Nanobody changes against an ArnR1-like winged helix-turn-helix protein

Target, an ArnR1-like winged helix-turn-helix domain-containing protein from Nitrososphaerota (possibly one domain of it): MQREEKVRNRSKLDIIYDILASATGGVRKTHIMSRANLSSEQMNFYFNTLLHHSLLDAEKDSDDNLVYRTTQKGIKFLHCCAQIKSLIAPIVKVRTQGELLFL

Starting nanobody binder, numbered sequentially rather than by an antibody scheme: QVQLQESGGGLVQAGGSLRLSCAASGRTSGILRMGWFRQAPGKEREFVAAISLLDDITNYADSVKGRFTISRDNAKNTVYLQMNSLKPEDTAVYYCAAVVPGPRGGLTPYWGQGTQVTVSS

Predicted structure:
């Protein structure tokens, strides 16, 4: 892996995961762009796709700002992704990293 | 974010039972799994039991299978650990854990403060 400024190509599933993971609490669009490292073109494509398939919802918060929240269908997507990854991850308890994986 | 509060720990004689509870509050909508770890003095924290909040599938450490049961209350984001046939080696601080989706395809954990369980012989 190169320096932190270099980003490997992400699959569409990786990008979708990162968008949905960042929006589980309801967040502004700019927050998702920053957390998922999206270009404007990627943002438009993925947001339209996720809204269309009901993985993400748009809503208004108490200040009438537009926020995006991962739906129950989107949570199921995240769960399935986590389960798939657990099939190939080592099941070893280590003090720092492995504590979090009790799949 | 997510706050976890354990309760139900205490002192019990070997062969006895205890029921631990863990209530999740905050941004709970993203929680994928909840469960229990424990840590005895001088030892590393070890997995005990977990439950998936999507489909209620459970997992247990071999050392507790048949004696401990994890369950949950859908309405309250609360998980329970029923501990039966307790042994002195079950003595530990029991920690509730929850995982939510994290950045870069990962998982982000949240931990409770822990509750002491002491099993006397």

All structures and outcomes here are computed predictions, and none has been measured in an experiment.

1. Q: Is the candidate with p.Ser29Leu in CDR1 and p.Pro101Leu in CDR3 a poorer binder than the starting design, the first template? A: Yes, it is predicted to be far poorer. In the template, binder Ser29 hydrogen-bonds to the backbone of target Thr24, and binder Pro101 rests against target Tyr17, Ala21 and Leu78. The candidate cannot be placed reliably. Leucine lacks both serine's hydroxyl and proline's rigid ring, so either change could be responsible.

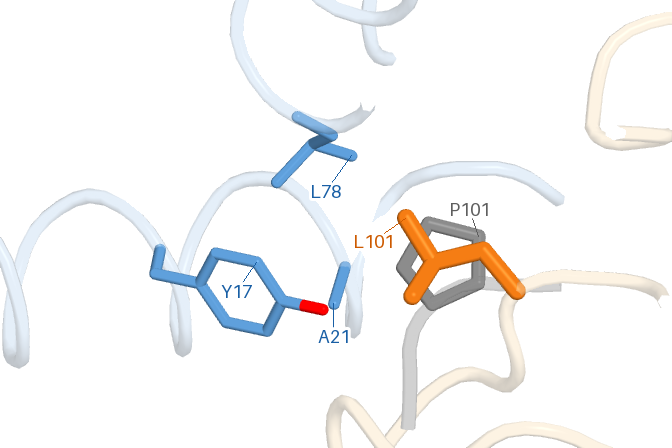
Close-up of p.Pro101Leu, with the old side chain in gray, the new one in orange, and target Tyr17, Ala21 and Leu78 in blue. Dashes in these pictures mark polar contacts in a single prediction; some don't hold up in repeat predictions, and the text doesn't count them.

2. Q: If p.Pro101Phe were adopted in CDR3, would it be worth keeping? A: No, predicted binding declines sharply. Proline's fit against target Tyr17, Ala21 and Leu78 gives way to a complex with no dependable arrangement. This patch probably needs a compact residue, or the loop shape that proline imposes, more than a larger hydrophobic group.

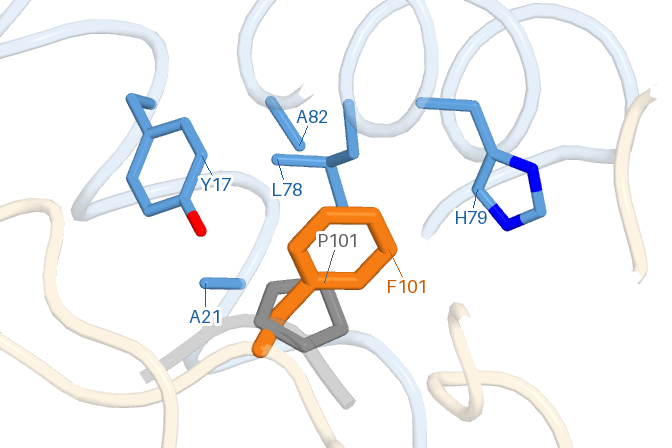
The p.Pro101Phe change with target Tyr17, Ala21, Leu78, His79 and Ala82.

3. Q: Is binding better after p.Asp55Leu in CDR2, or not? A: It is not; it is predicted to be far worse. Binder Asp55 only grazes target His79 and Gln83, yet with leucine no convincing complex emerges. Such light contacts do not explain the loss, though aspartate may help shape the CDR2 turn.

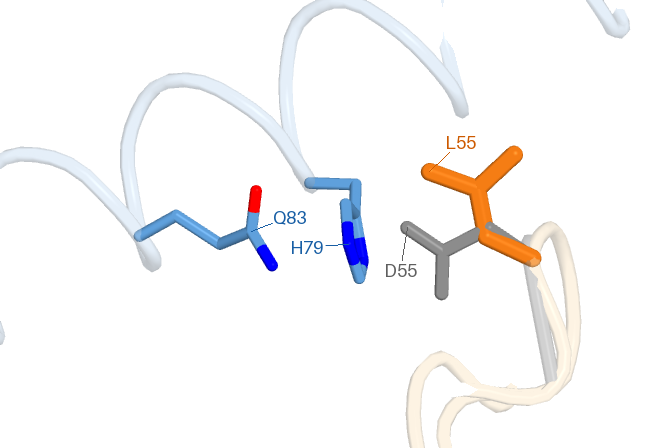
The p.Asp55Leu variant laid onto the template's pose, with target His79 and Gln83.

4. Q: Is the candidate with p.Gly30Leu in CDR1 and p.Gly102Leu in CDR3 a poorer binder than the template? A: Yes, far poorer in the prediction. Binder Gly30 lies at the edge of target Thr24 and Ile75, and binder Gly102 skims target Tyr17 and Ala21. With both leucines, the binding geometry becomes uncertain. Replacing glycine adds bulk and restricts the backbone, which could matter at either site.

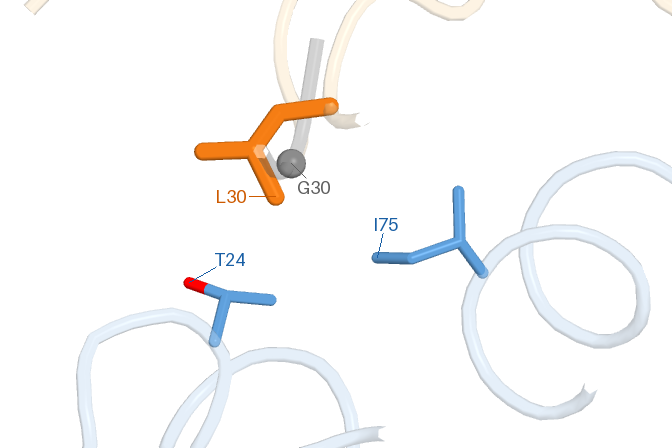
The p.Gly30Leu change beside target Thr24 and Ile75.

5. Q: If p.Gly30Ile were adopted in CDR1, would it be worth keeping? A: Yes, predicted binding improves, and this candidate becomes the template. Isoleucine settles against target Thr24 and Ile75, which glycine hardly reaches, and covering their nonpolar surfaces plausibly explains the gain. The binder also shifts: its Ile31 backbone hydrogen-bonds to target His79, and its Leu54 reaches target Cys80 and Gln83. In exchange, binder Ser29 loses its bond to target Thr24, and binder Ala50 and Val99 come away from target Phe102.

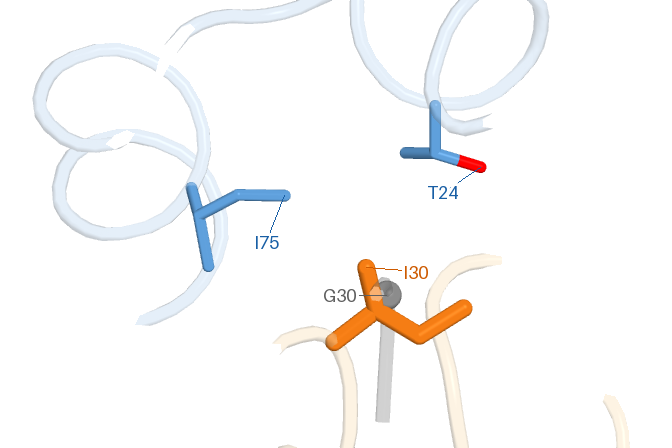
The p.Gly30Ile change beside target Thr24 and Ile75.

6. Q: Is binding better after p.Ser52Asn in CDR2, or not? A: Not better; it is predicted to be about the same, so the template stays. Binder Ser52 hydrogen-bonds to target Gln83 in this template, whereas asparagine only brushes it. Binder Arg33 and Leu54 also lose their packing with target Leu103 and Gln83, respectively. The serine's hydrogen bond therefore seems dispensable.

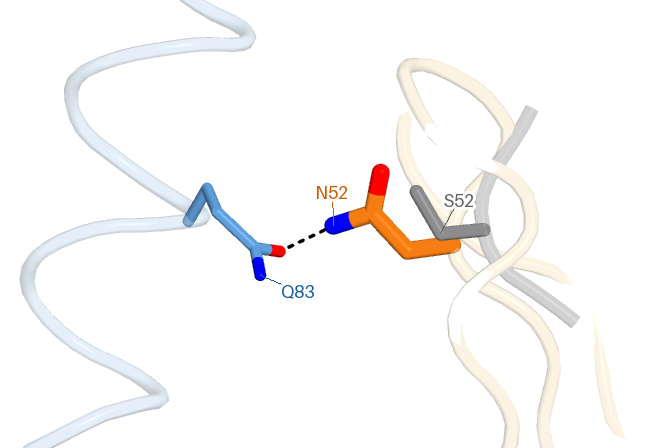
The p.Ser52Asn change next to target Gln83.

7. Q: Is the candidate with p.Leu32Phe in CDR1 and p.Ser52Thr in CDR2 a poorer binder than the template? A: No, it is predicted to be a better binder, and both changes are carried forward. Where binder Leu32 leans on target His79, phenylalanine spreads across target His79, Ala82 and Gln83. Binder Thr52 gives up serine's hydrogen bond to that glutamine. As the binder repositions, its backbone bond to target His79 passes from its Ile31 to its Ile30, and its Leu54 leaves target His79 and Cys80. The ring's broader coverage of the helix is a plausible benefit, but neither change is tested alone.

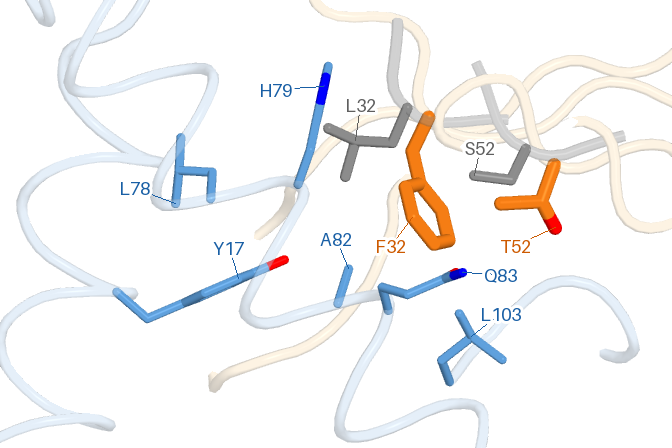
The p.Leu32Phe and p.Ser52Thr changes with target residues including His79, Ala82 and Gln83.

8. Q: If p.Ile31Ser in CDR1 and p.Gly106Ile in CDR3 were adopted, would they be worth keeping? A: No, modelled binding falls steeply. Binder Ile31 has only marginal contact with target His79, while the backbone of binder Gly106 hydrogen-bonds to target Tyr17. The candidate has no trustworthy placement. A branched side chain may disrupt CDR3's close approach, although the loss of binder Ile31 could also matter.

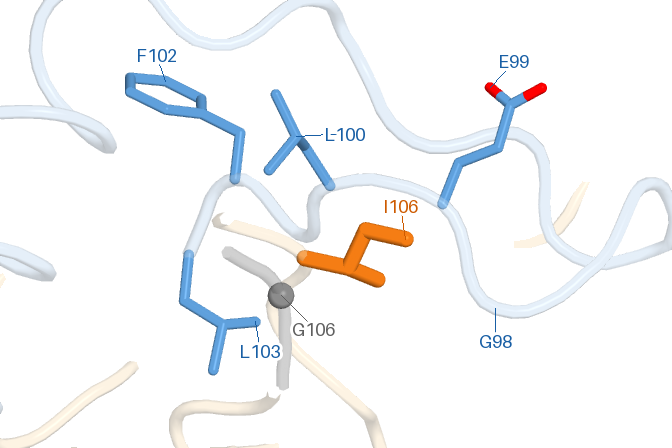
The p.Gly106Ile change with target Gly98, Glu99, Leu100, Phe102 and Leu103.

9. Q: Is binding better after p.Phe32Tyr in CDR1, or not? A: Not better; predicted binding is essentially unchanged, and phenylalanine stays. Tyrosine keeps the ring against target His79 and Ala82 and trades packing with target Gln83 for a hydrogen bond. Binder Arg27 also meets target Gly25. Either ring seems to suit this site, perhaps because the new bond only repays the cost of taking polar groups out of water.

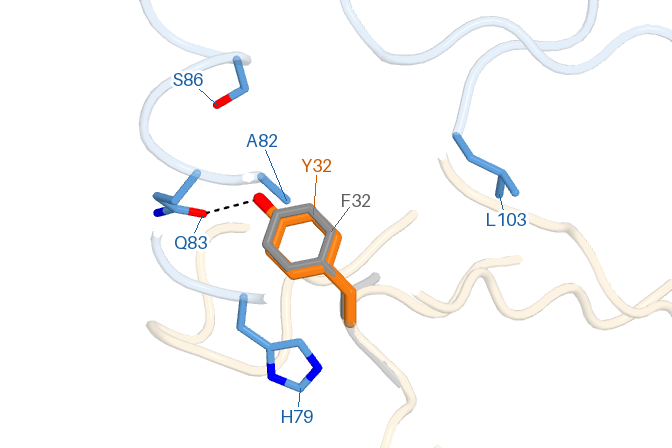
The p.Phe32Tyr change with target His79, Ala82, Gln83, Ser86 and Leu103.

10. Q: Is the candidate with p.Gly102Leu and p.Arg104Asp, both in CDR3, a poorer binder than the template? A: Yes, it is expected to be poorer. Binder Leu102 engages target Tyr17 and Ala21 no more than glycine does, and binder Asp104 keeps arginine's backbone hydrogen bond to target Asp18. Nearby, binder Pro103 gains contact with target Ala21 while binder Pro101 loses target His79. A negative charge near target Asp18 may be repelled, or leucine may strain the loop; the two cannot be separated here.

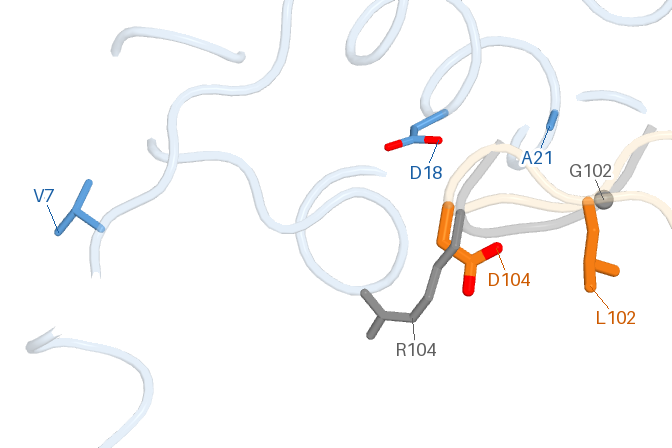
The p.Arg104Asp and p.Gly102Leu changes with target Val7, Asp18 and Ala21.

11. Q: If p.Arg104Gly and p.Gly105Phe were adopted in CDR3, would they be worth keeping? A: No, predicted binding declines. Binder position 104 retains its backbone bond to target Asp18. At binder position 105, glycine's backbone bonds to target Asp18 and Lys85 give way to ring contacts with target Leu13, Asp14, Tyr17, Cys81 and Lys85. The ring may be too bulky for this partly charged site, though removing arginine could also contribute.

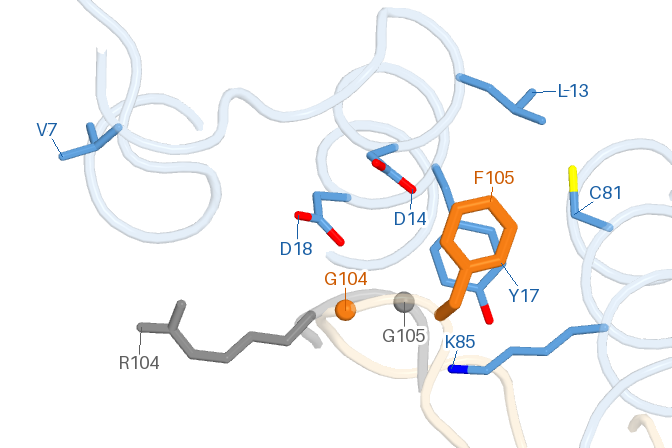
The p.Gly105Phe and p.Arg104Gly changes with target residues including Asp14, Tyr17, Asp18 and Lys85.

12. Q: Is binding better after p.Arg27Gln in CDR1 and p.Gly105Ala in CDR3, or not? A: Better, yes, by prediction, and both changes enter the template. Binder Gln27 keeps arginine's hydrogen bond to the backbone of target Thr24 but drops its other contacts there. Binder Ala105 preserves the backbone bonds to target Asp18 and Lys85 and adds packing against target Asp14. Elsewhere, binder Arg33 and Phe47 meet target Ile91, and that arginine bonds to the backbone of target Leu103. A methyl group may fill a small space without crowding it, but the improvement belongs to the pair.

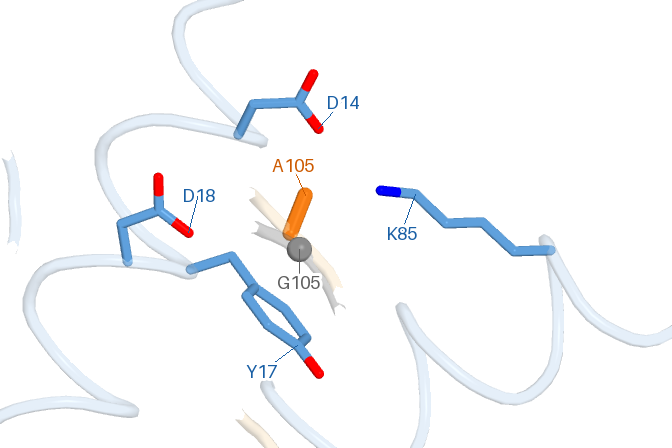
The p.Gly105Ala change with target Asp14, Tyr17, Asp18 and Lys85.

13. Q: Is the candidate with p.Arg33Asn in CDR1 and p.Leu54Ile in CDR2 a poorer binder than the template? A: Yes, it is computed to be much poorer. Binder Arg33 lies along target Ile91 and Phe102 and bonds to the backbone of target Leu103. The shorter asparagine instead bonds to the backbone of target Phe102 and rests against target Leu103. Binder Ile54 keeps little of leucine's contact with target Gln83. The binder moves, and its Phe47 and Asn59 lose target Ile91 while its Phe37 loses target Phe102. Arginine's reach may help hold this end of the target, but its role is not isolated.

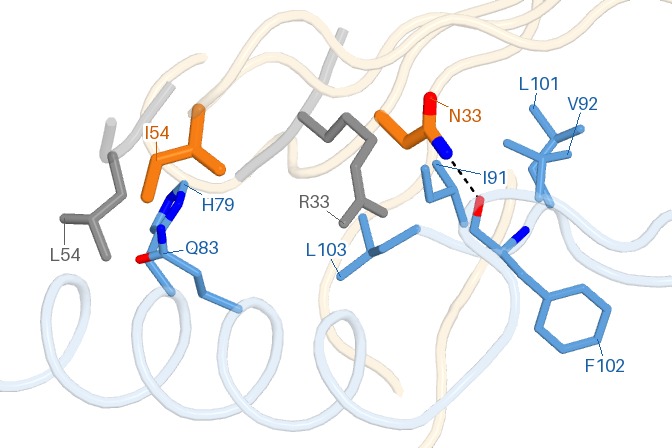
The p.Arg33Asn and p.Leu54Ile changes with target residues including Gln83, Ile91, Phe102 and Leu103.

14. Q: If p.Ala105Phe were adopted in CDR3, would it be worth keeping? A: No, modelled binding declines. Phenylalanine retains alanine's backbone bonds and extends the packing from target Asp14 to target Leu13, Tyr17, Cys81 and Lys85. However, the binder shifts, parting its Phe47 and Asn59 from target Ile91 and its Ala50 from target Phe102. Making room for the ring seems to cost more than the added contact returns, which also fits candidate 11.

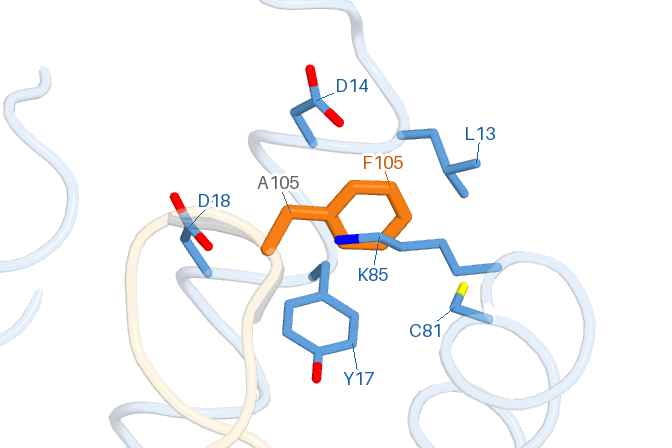
The p.Ala105Phe change with target Leu13, Asp14, Tyr17, Asp18, Cys81 and Lys85.

15. Q: Is binding better after p.Ala105Ser and p.Pro109Val in CDR3, or not? A: No, it is predicted to be far worse. Binder Ser105 bonds to target Asp18 through both backbone and side chain, but loses alanine's packing with target Asp14 and its bond to target Lys85. Binder Pro109 merely skims target Phe102, as valine does target Glu99 and Leu100. Binder Arg33, Phe47 and Asn59 all lose target Ile91. Either the added hydroxyl or the loss of proline's stiffness could unsettle the loop.

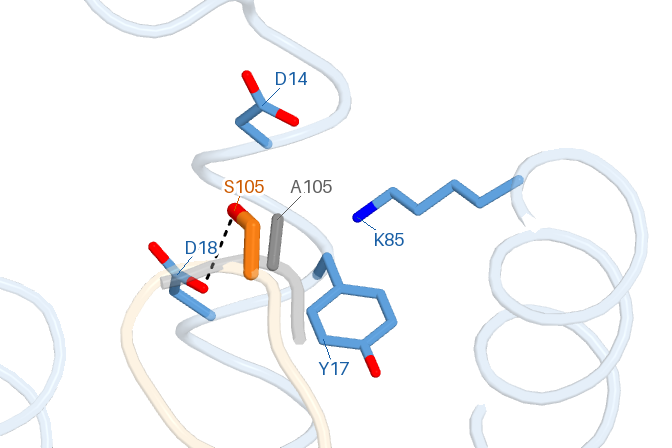
The p.Ala105Ser change with target Asp14, Tyr17, Asp18 and Lys85.

16. Q: Is the candidate with p.Asn59Met in CDR2 and p.Leu107Glu in CDR3 a poorer binder than the template? A: Yes, it is predicted to be poorer. Binder Asn59 sits against target Ile91, whereas methionine finds no lasting partner. Binder Leu107 makes a hydrophobic contact with target Leu103, whereas glutamate only grazes that residue and target Tyr17 and Ala82. Binder Arg33 also loses target Ile91. A charge probably suits this nonpolar spot badly, though either change may contribute.

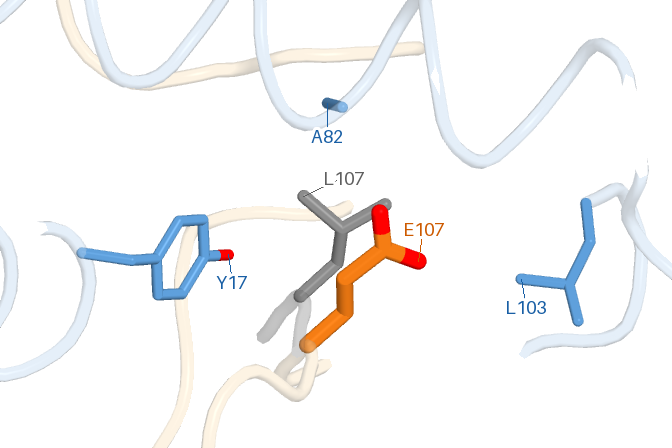
The p.Leu107Glu change with target Tyr17, Ala82 and Leu103.

17. Q: If p.Ile31Leu in CDR1 and p.Gly102His in CDR3 were adopted, would they be worth keeping? A: No, predicted binding drops greatly. Binder Leu31 gains a backbone bond to target His79, which isoleucine only brushes. Binder His102, like glycine, stays peripheral, near target Tyr17, Ala21 and now Arg35. The binder changes position, and its Arg33 and Phe47 lose target Ile91 while its Ala50 loses target Phe102. Every candidate replacing binder Gly102 fares worse, suggesting that the loop needs glycine, but each also carries a second change.

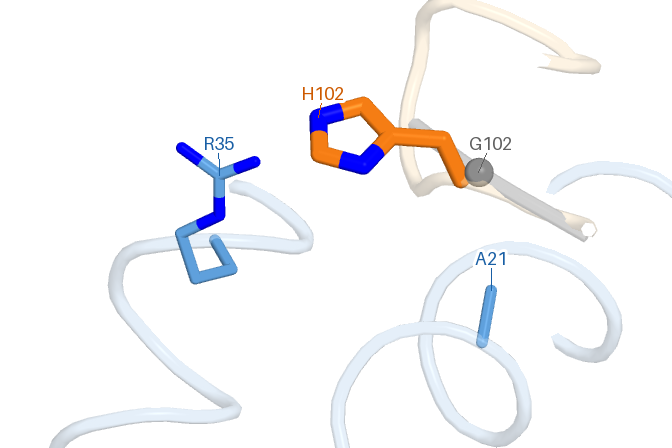
The p.Gly102His change with target Ala21 and Arg35.

The best design overall is candidate 12, which carries p.Arg27Gln, p.Gly30Ile, p.Leu32Phe, p.Ser52Thr and p.Gly105Ala. It is predicted to bind far better than the starting nanobody, and its interface is modelled with confidence.

Its sequence: QVQLQESGGGLVQAGGSLRLSCAASGQTSIIFRMGWFRQAPGKEREFVAAITLLDDITNYADSVKGRFTISRDNAKNTVYLQMNSLKPEDTAVYYCAAVVPGPRAGLTPYWGQGTQVTVSS

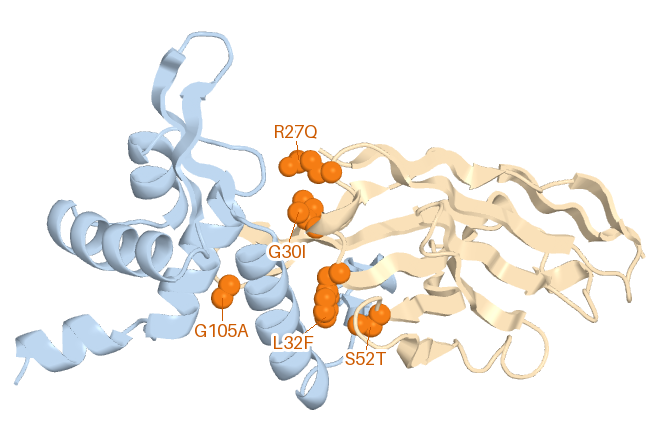
The whole final complex, with the target in pale blue, the binder in pale orange and the side chains that differ from the start as orange spheres.

Against this target, the predictions favor a CDR1 with hydrophobic side chains that lie along the helical surface. Binder Ile30, the only change shown to help on its own, covers target Thr24 and Ile75. Phenylalanine or tyrosine at binder position 32 spans target His79, Ala82 and Gln83. Binder position 52 appears to tolerate several small polar residues.

In CDR3, they favor compact residues that let the backbone approach target Tyr17, Asp18 and Lys85: binder Pro101, Gly102, Ala105 and Gly106, with Arg104 retained. They also favor a hold on the target's C-terminal stretch, with binder Arg33, Phe47 and Asn59 around target Ile91, and nonpolar binder Phe37, Ala50, Val99 and Leu107 covering target Phe102 and Leu103 between them.

The predictions argue against bulky residues at binder positions 101 and 105, and against leucine in place of binder Asp55, which hydrogen-bonds to target Gln83 in the final design. On the weaker evidence of paired changes, they discourage replacing binder Gly102, Gly106 or Pro109, shortening binder Arg33, and putting acidic residues at binder positions 104 or 107. They favor added local contact when it leaves the hold on target Ile91 and Phe102 intact.